# Side-chain changes in a minibinder for a Listeriaceae protein

The target was a phosphotyrosine protein phosphatase I domain-containing protein from Listeriaceae.

Target sequence: MKILFVCTGNTCRSPMAEKMLQWLKPDWEVTSAGLSAQAGAPMSVNSKAVLQEHGLPTYHVAKRVTAELVEAADKVFVMTEQHRQALLSQFPNRKTELLSPNGFDVGDPYGGSMADYEYTFGELEEMIERRFL

Starting binder sequence: QRRRRSGYPEFLSEDYGSPEFREFMRQVEELLGQEEFAEVYRRLVRELREELAAASPAEREEAIRDFFIMLYMAERAFQRRLRGEPPEDDRRRQ

This is the structural model for those sequences.
């Protein structure tokens, strides 16, 4: 399976989801991108720290969503309803879903504490477990 | 929690000359005869090459560690498939 996770900057939420799912599905091709990413930007310090605390891979370079990434993916998961609307506006497709099975947005931890990033990690973990396990 | 999340051996991040690492690499080489594994392996190598070309000196060690971690996880997944025919591994995805 080829999975694409999308958030705004590709530095906080979508990299954590990417590393988590890729760990659970090592034979899958899992990647992430941002609707407004600065290409080449590193993962946020707090997201990297949370991944390290959970023993997950941490290498990441931000990239912007492209038509090619959306076309190559089997499924696209977004963090918020606003992401879904923006993504579908630019790249109409039938494979984009909100990550939350219950329709809740994943909160943006940007500018927050490590506790905020740990909370977001836990939300992502629960949603990924429900979707893929 | 950390122990549950870091289910990979320490030799993948600290001792690439150990007997444990050499045995791991021997098993990888054996699995390269399986085309599905070889495709995953080639993808991981291609990605590592691209990462190393762009990596700062500080990022290089991170990229290499992540490569061996992912290779280990892939090797284990393919070994379980080979031992557990028919594909019980596919059911874990659901």

All structures and binding outcomes here were predicted by computation, and none was measured experimentally.

## Round 1: D66Q

With D66Q, the binder was predicted to bind the target less avidly. The change replaced a carboxylate in the binder's fourth helix with a longer, neutral amide. Neither version could be placed reliably on the target, so no contacts explained the drop. The starting design remained the parent sequence.

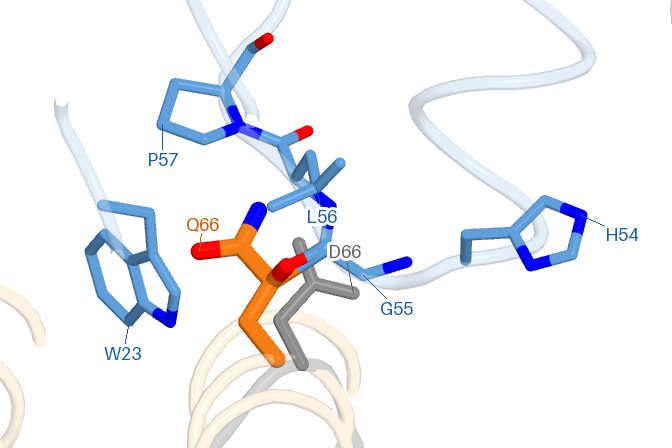
D66Q near target Trp23, His54, Leu56 and Pro57, with the old binder overlaid on the new pose, the old side chain gray, the new one orange and target residues blue. Dashes in these pictures mark polar contacts in a single prediction; the text counts only contacts that most of the models share.

## Round 2: M73R

Computed scoring placed M73R far above the parent sequence. The binder now had a well-defined pose, in which Arg73, on the fourth helix, lay against target Trp23 and Pro26 and hydrogen-bonded to the Trp23 backbone. Arginine has a hydrogen-bond-donating tip that methionine lacks, which may have helped settle the helix. The change was kept.

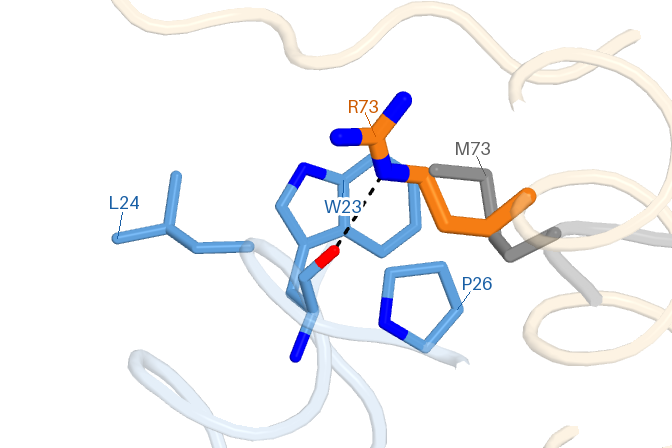
M73R beside target Trp23, Leu24 and Pro26.

## Round 3: R73V

R73V amounted to a large downgrade in predicted binding. Binder Arg73 had reached target Trp23 and Pro26, but with valine no dependable pose remained. Valine is short, cannot hydrogen-bond through its side chain and is a modest helix former, any of which might have mattered. Arg73 stayed.

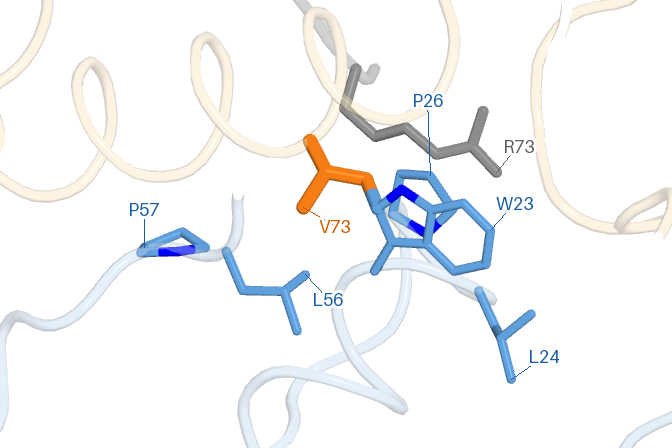
R73V with target Trp23, Leu24, Pro26, Leu56 and Pro57.

## Round 4: R93H

Benchmarked against the parent sequence, R93H ranked far lower for predicted binding. Arg93, in the binder's C-terminal loop, had formed a salt bridge with target Glu129. Histidine, shorter and mostly uncharged, probably could not sustain that pairing. The variant had no reliable placement and was dropped.

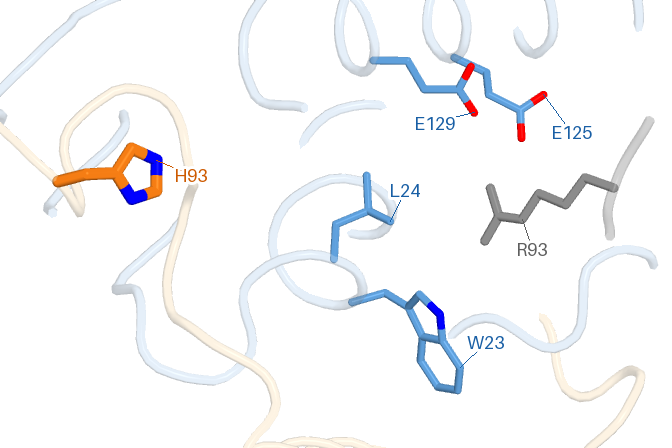
R93H overlaid on the earlier pose, near target Trp23, Leu24, Glu125 and Glu129.

## Round 5: M70R

With M70R, the binder was expected to hold the target far less tightly. Met70, on the binder's fourth helix, had nestled among target Gln22, Trp23, Pro26 and Pro57. That largely nonpolar surface probably accommodated a charged group poorly. The pose became uncertain, and Met70 was retained.

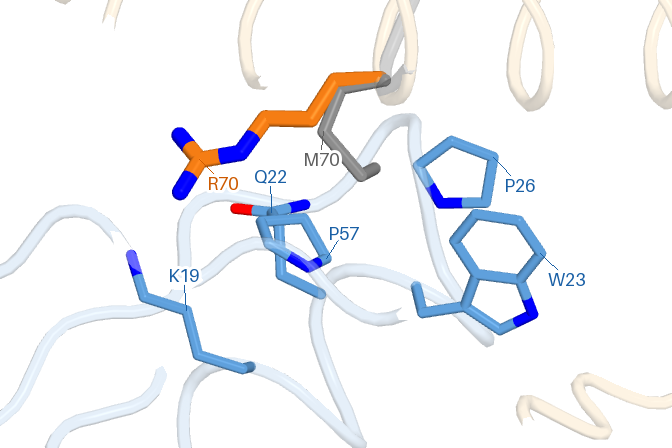
M70R overlaid on the earlier pose, among target Lys19, Gln22, Trp23, Pro26 and Pro57.

## Round 6: A63V

Scoring put A63V far above the parent sequence in modelled binding. Both alanine and valine at this fourth-helix position touched target Tyr59, but valine's extra methyl groups plausibly fitted the ring more snugly. Elsewhere, binder Ile69 moved from target Trp23 to Pro57, while binder Arg4 and Arg73 gained hydrogen bonds to the backbones of target Glu53 and Leu24, respectively. The benefit may therefore have been spread across the interface. Val63 was carried forward.

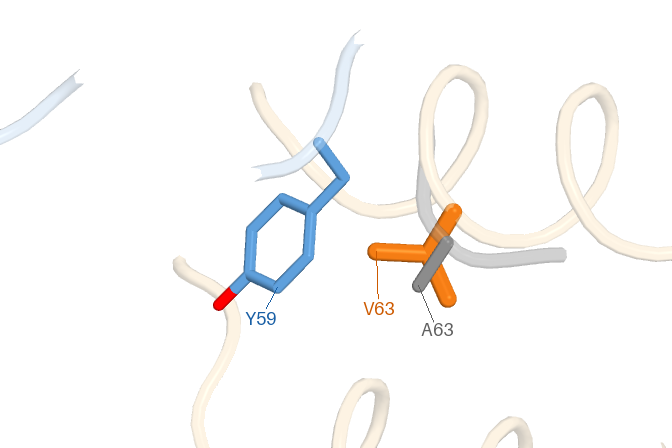
A63V beside target Tyr59.

## Round 7: D90H

D90H was best thought of as roughly neutral for predicted binding. Asp90, in the binder's C-terminal loop, had only grazed target Leu24, and histidine made no lasting contact, so there was apparently little to lose. The parent sequence stood.

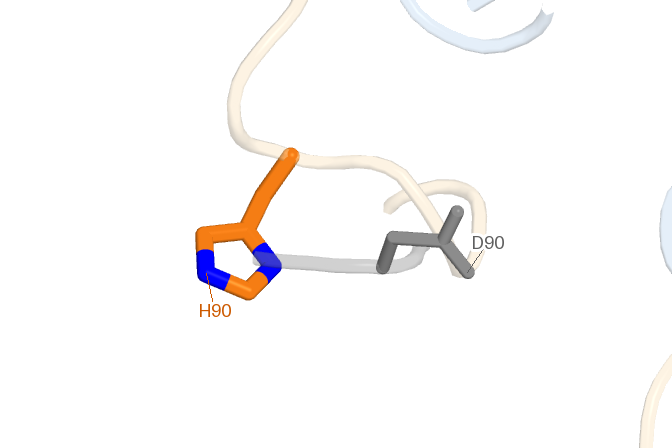
D90H with the old binder overlaid on the new pose and no target residue near enough to draw.

## Round 8: R43S and D90L

Against the parent sequence, the variant carrying R43S and D90L ranked far lower for computed binding. Arg43, on the binder's third helix, had hydrogen-bonded to the backbones of target Pro26 and Trp28 and rested against Glu29, whereas binder Asp90 had merely brushed target Leu24. The variant lacked a credible pose. Losing arginine's reach seemed the likelier cause, but this round could not separate the changes, and neither was kept.

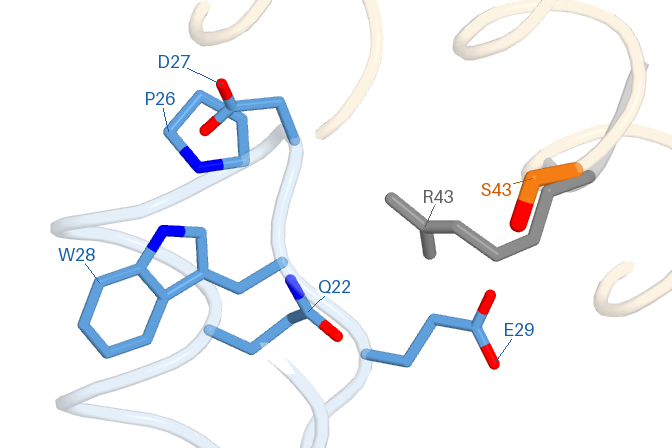
R43S overlaid on the earlier pose, near target Pro26, Asp27, Trp28 and Glu29.

## Round 9: R4Y and D66S

With R4Y and D66S, the binder was predicted to bind far less avidly. In its N-terminal loop, Tyr4 traded arginine's contact with target Glu53 for a mostly hydrophobic patch of Met20, Trp23, Leu24, His54, Leu56 and Phe121, plus a hydrogen bond to Glu125. Binder Asp66 had touched target Pro57 and hydrogen-bonded to the backbones of Thr58 and Tyr59, but Ser66 held no steady contact.

The pose shifted as well. Binder Tyr8 and Ile69 met target Trp23, while binder Arg43, Glu59 and Glu62 lost their links to target Pro26, Tyr59 and Lys48, respectively. Extensive new packing apparently did not offset the losses, though neither change could be blamed alone. Both were discarded.

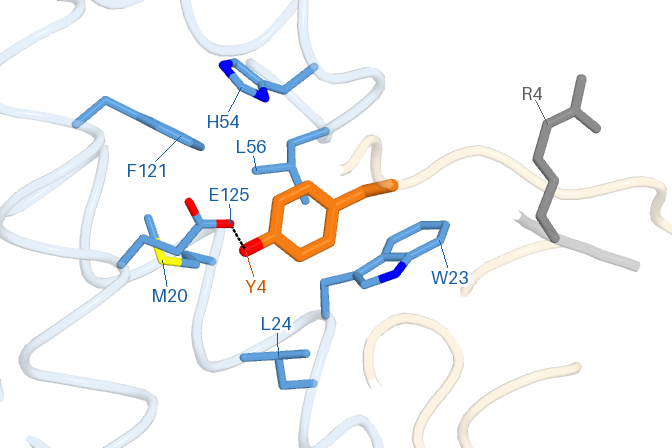
R4Y among target Met20, Trp23, Leu24, His54, Leu56, Phe121 and Glu125, with the old binder overlaid on the new pose.

## Round 10: R43M

R43M scored far below the parent sequence in predicted binding. Methionine preserved much of the length of binder Arg43 but could not donate its hydrogen bonds to the backbone of target Pro26 and Trp28, and no trustworthy pose emerged. This single change suggested that the polar, positively charged tip mattered. Arg43 stayed.

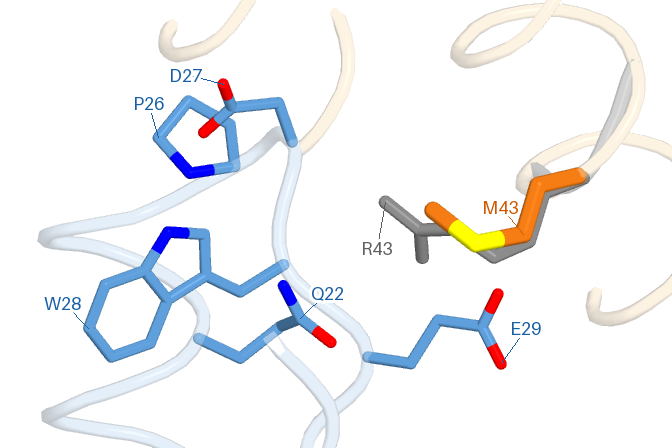
R43M overlaid on the earlier pose, beside target Pro26, Asp27, Trp28 and Glu29.

## Round 11: M70Q

M70Q represented a steep downgrade in modelled binding. Glutamine is close to methionine in size, yet the binder lost its defined placement against target Gln22, Trp23, Pro26 and Pro57. Taken with M70R, this implied that binder position 70 needed nonpolar character, since even an uncharged amide fared badly. The change was rejected.

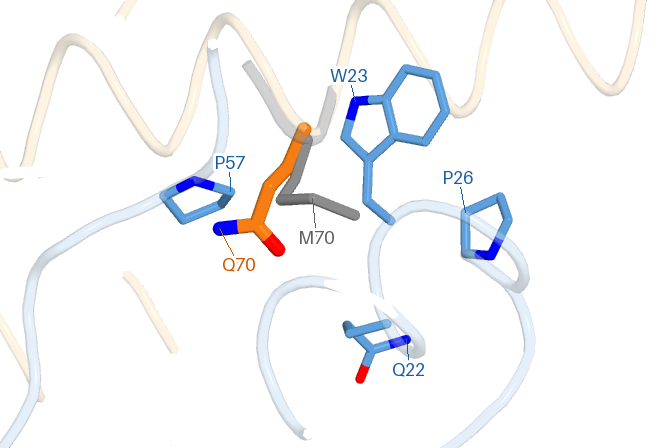
M70Q overlaid on the earlier pose, among target Gln22, Trp23, Pro26 and Pro57.

## Round 12: R3K and R73M

Compared with the parent sequence, the R3K and R73M variant ranked lower for predicted binding. In the binder's N-terminal loop, Lys3 just skimmed target His54, where Arg3 had had no stable partner. Binder Met73 still lay against target Trp23 and Pro26, and binder Ala74 also reached that proline, but the hydrogen bonds to the target's Trp23 and Leu24 backbones were gone. Their loss may have contributed, although the changes were not separated. Neither was adopted.

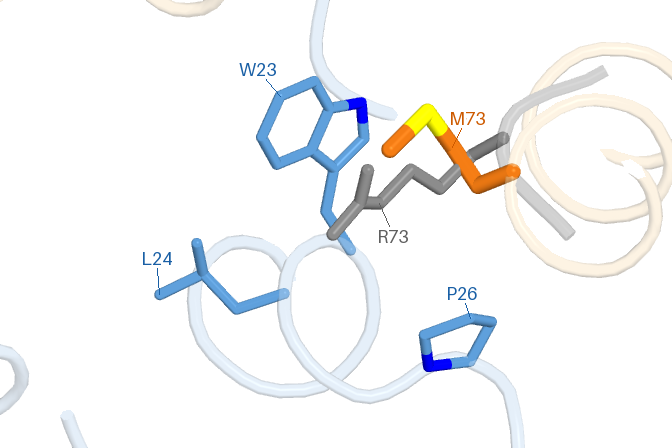
R73M beside target Trp23, Leu24 and Pro26.

## Round 13: E59V

With E59V, the binder was expected to bind about as before. Valine at this fourth-helix position leaned on target Tyr59 as glutamate had, suggesting that the contact needed no charge. Binder Arg4 lost its hydrogen bond to target Glu53 at no evident net cost. The parent sequence kept Glu59.

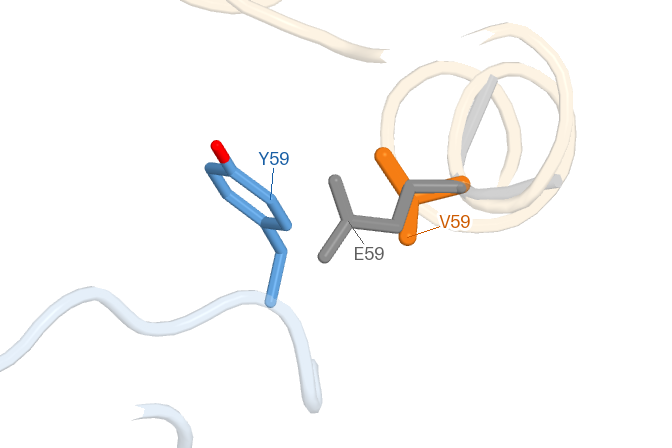
E59V beside target Tyr59.

## Round 14: R4E and R73A

Computed scoring placed R4E with R73A about level with the parent sequence. Binder Glu4 gave up the contact with target Glu53. Binder Ala73 still touched target Trp23 but lacked arginine's hydrogen bonds, while its neighbor Ala74 picked up target Pro26.

Arg73 was therefore not indispensable in this setting. Val63, absent in round 3, may have made the interface more tolerant, but the contacts did not explain why this pair fared better than the pair in round 12. Neither change was carried forward.

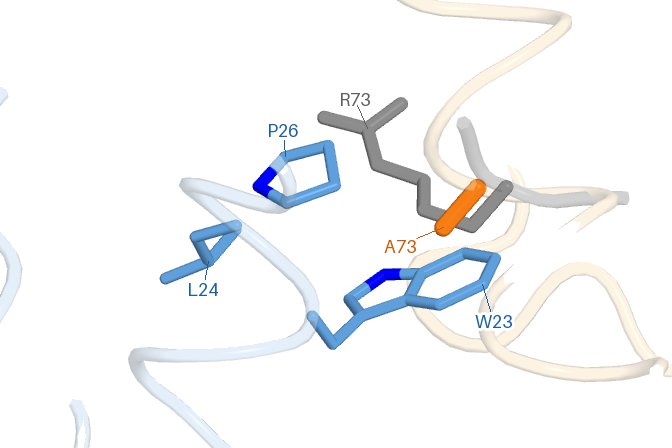
R73A beside target Trp23, Leu24 and Pro26.

## Round 15: D90N

D90N read as an essentially neutral change in predicted binding. Binder Asn90 rested against target Leu24 and Glu129, where aspartate had hardly reached Leu24. Extra contact at this loop position apparently counted for little, and Asp90 remained.

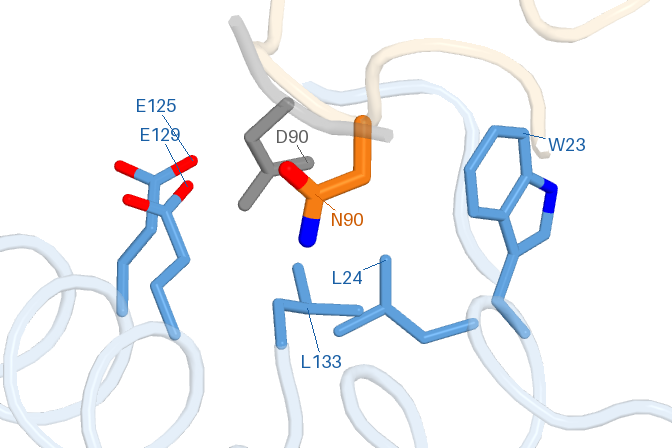
D90N near target Trp23, Leu24, Glu125, Glu129 and Leu133.

## Round 16: E51N and R91Y

Benchmarked against the parent sequence, the E51N and R91Y variant ranked higher for predicted binding. Asn51, on the binder's third helix, touched target Tyr59 as glutamate had. In the binder's C-terminal loop, Arg91 had had no steady partner, whereas Tyr91 settled against target Met20, Trp23, Leu24, His54, Leu56 and Phe121. Binder Ala55 also reached target Tyr59, and binder Arg92 formed a salt bridge with target Glu125, while binder Arg4 lost its hydrogen bond to target Glu53.

Tyr91 covered the same patch as Tyr4 in round 9, this time with the contacts of binder Arg43, Glu62 and Asp66 intact. Burying an aromatic ring there was a plausible source of the gain, though neither change was tested alone. Both were kept.

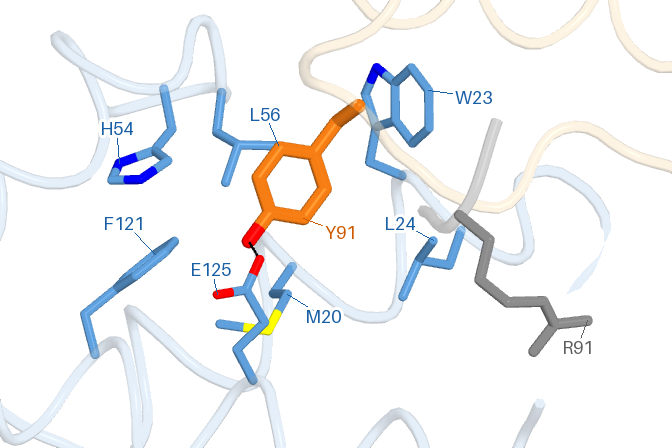
R91Y among target Met20, Trp23, Leu24, His54, Leu56, Phe121 and Glu125, with the old binder overlaid on the new pose.

## What the predictions favored

The best design carried E51N, A63V, M73R and R91Y, and ranked far above the start in predicted binding.

Final binder sequence: QRRRRSGYPEFLSEDYGSPEFREFMRQVEELLGQEEFAEVYRRLVRELRENLAAASPAEREEVIRDFFIMLYRAERAFQRRLRGEPPEDDYRRQ

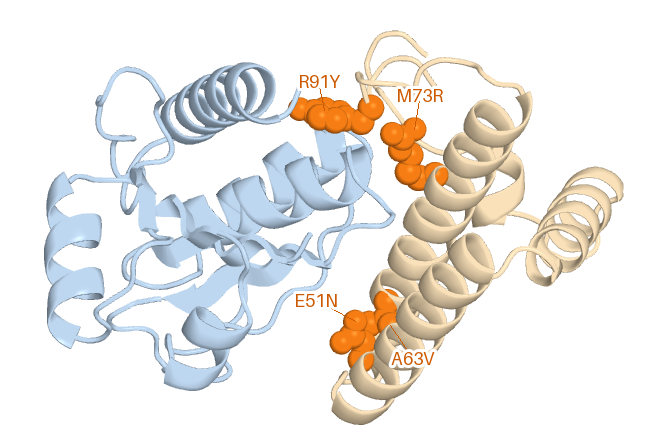
The whole final complex, with the target pale blue, the binder pale orange and side chains that differ from the start as orange spheres.

The predictions favored an interface built largely on the binder's fourth helix, with nonpolar Val63 on target Tyr59 and Met70 among target Trp23, Pro26 and Pro57. Around these sat polar side chains that gripped the target's backbone: binder Arg43 at target Pro26 and Trp28, and binder Asp66 at target Thr58 and Tyr59. Arginine was favored over methionine or valine at binder position 73, although alanine was tolerated alongside R4E once Val63 was present. Binder Tyr91, introduced together with Asn51, added an aromatic ring to the target's hydrophobic patch around Leu24 and Phe121.

Binder position 59 tolerated valine, and position 90 tolerated histidine or asparagine, without predicted gain. The predictions argued against polar or charged replacements for binder Met70, removing Arg43, exchanging Arg93 for histidine (tested only in an early parent sequence), and pursuing new packing at the expense of established backbone hydrogen bonds.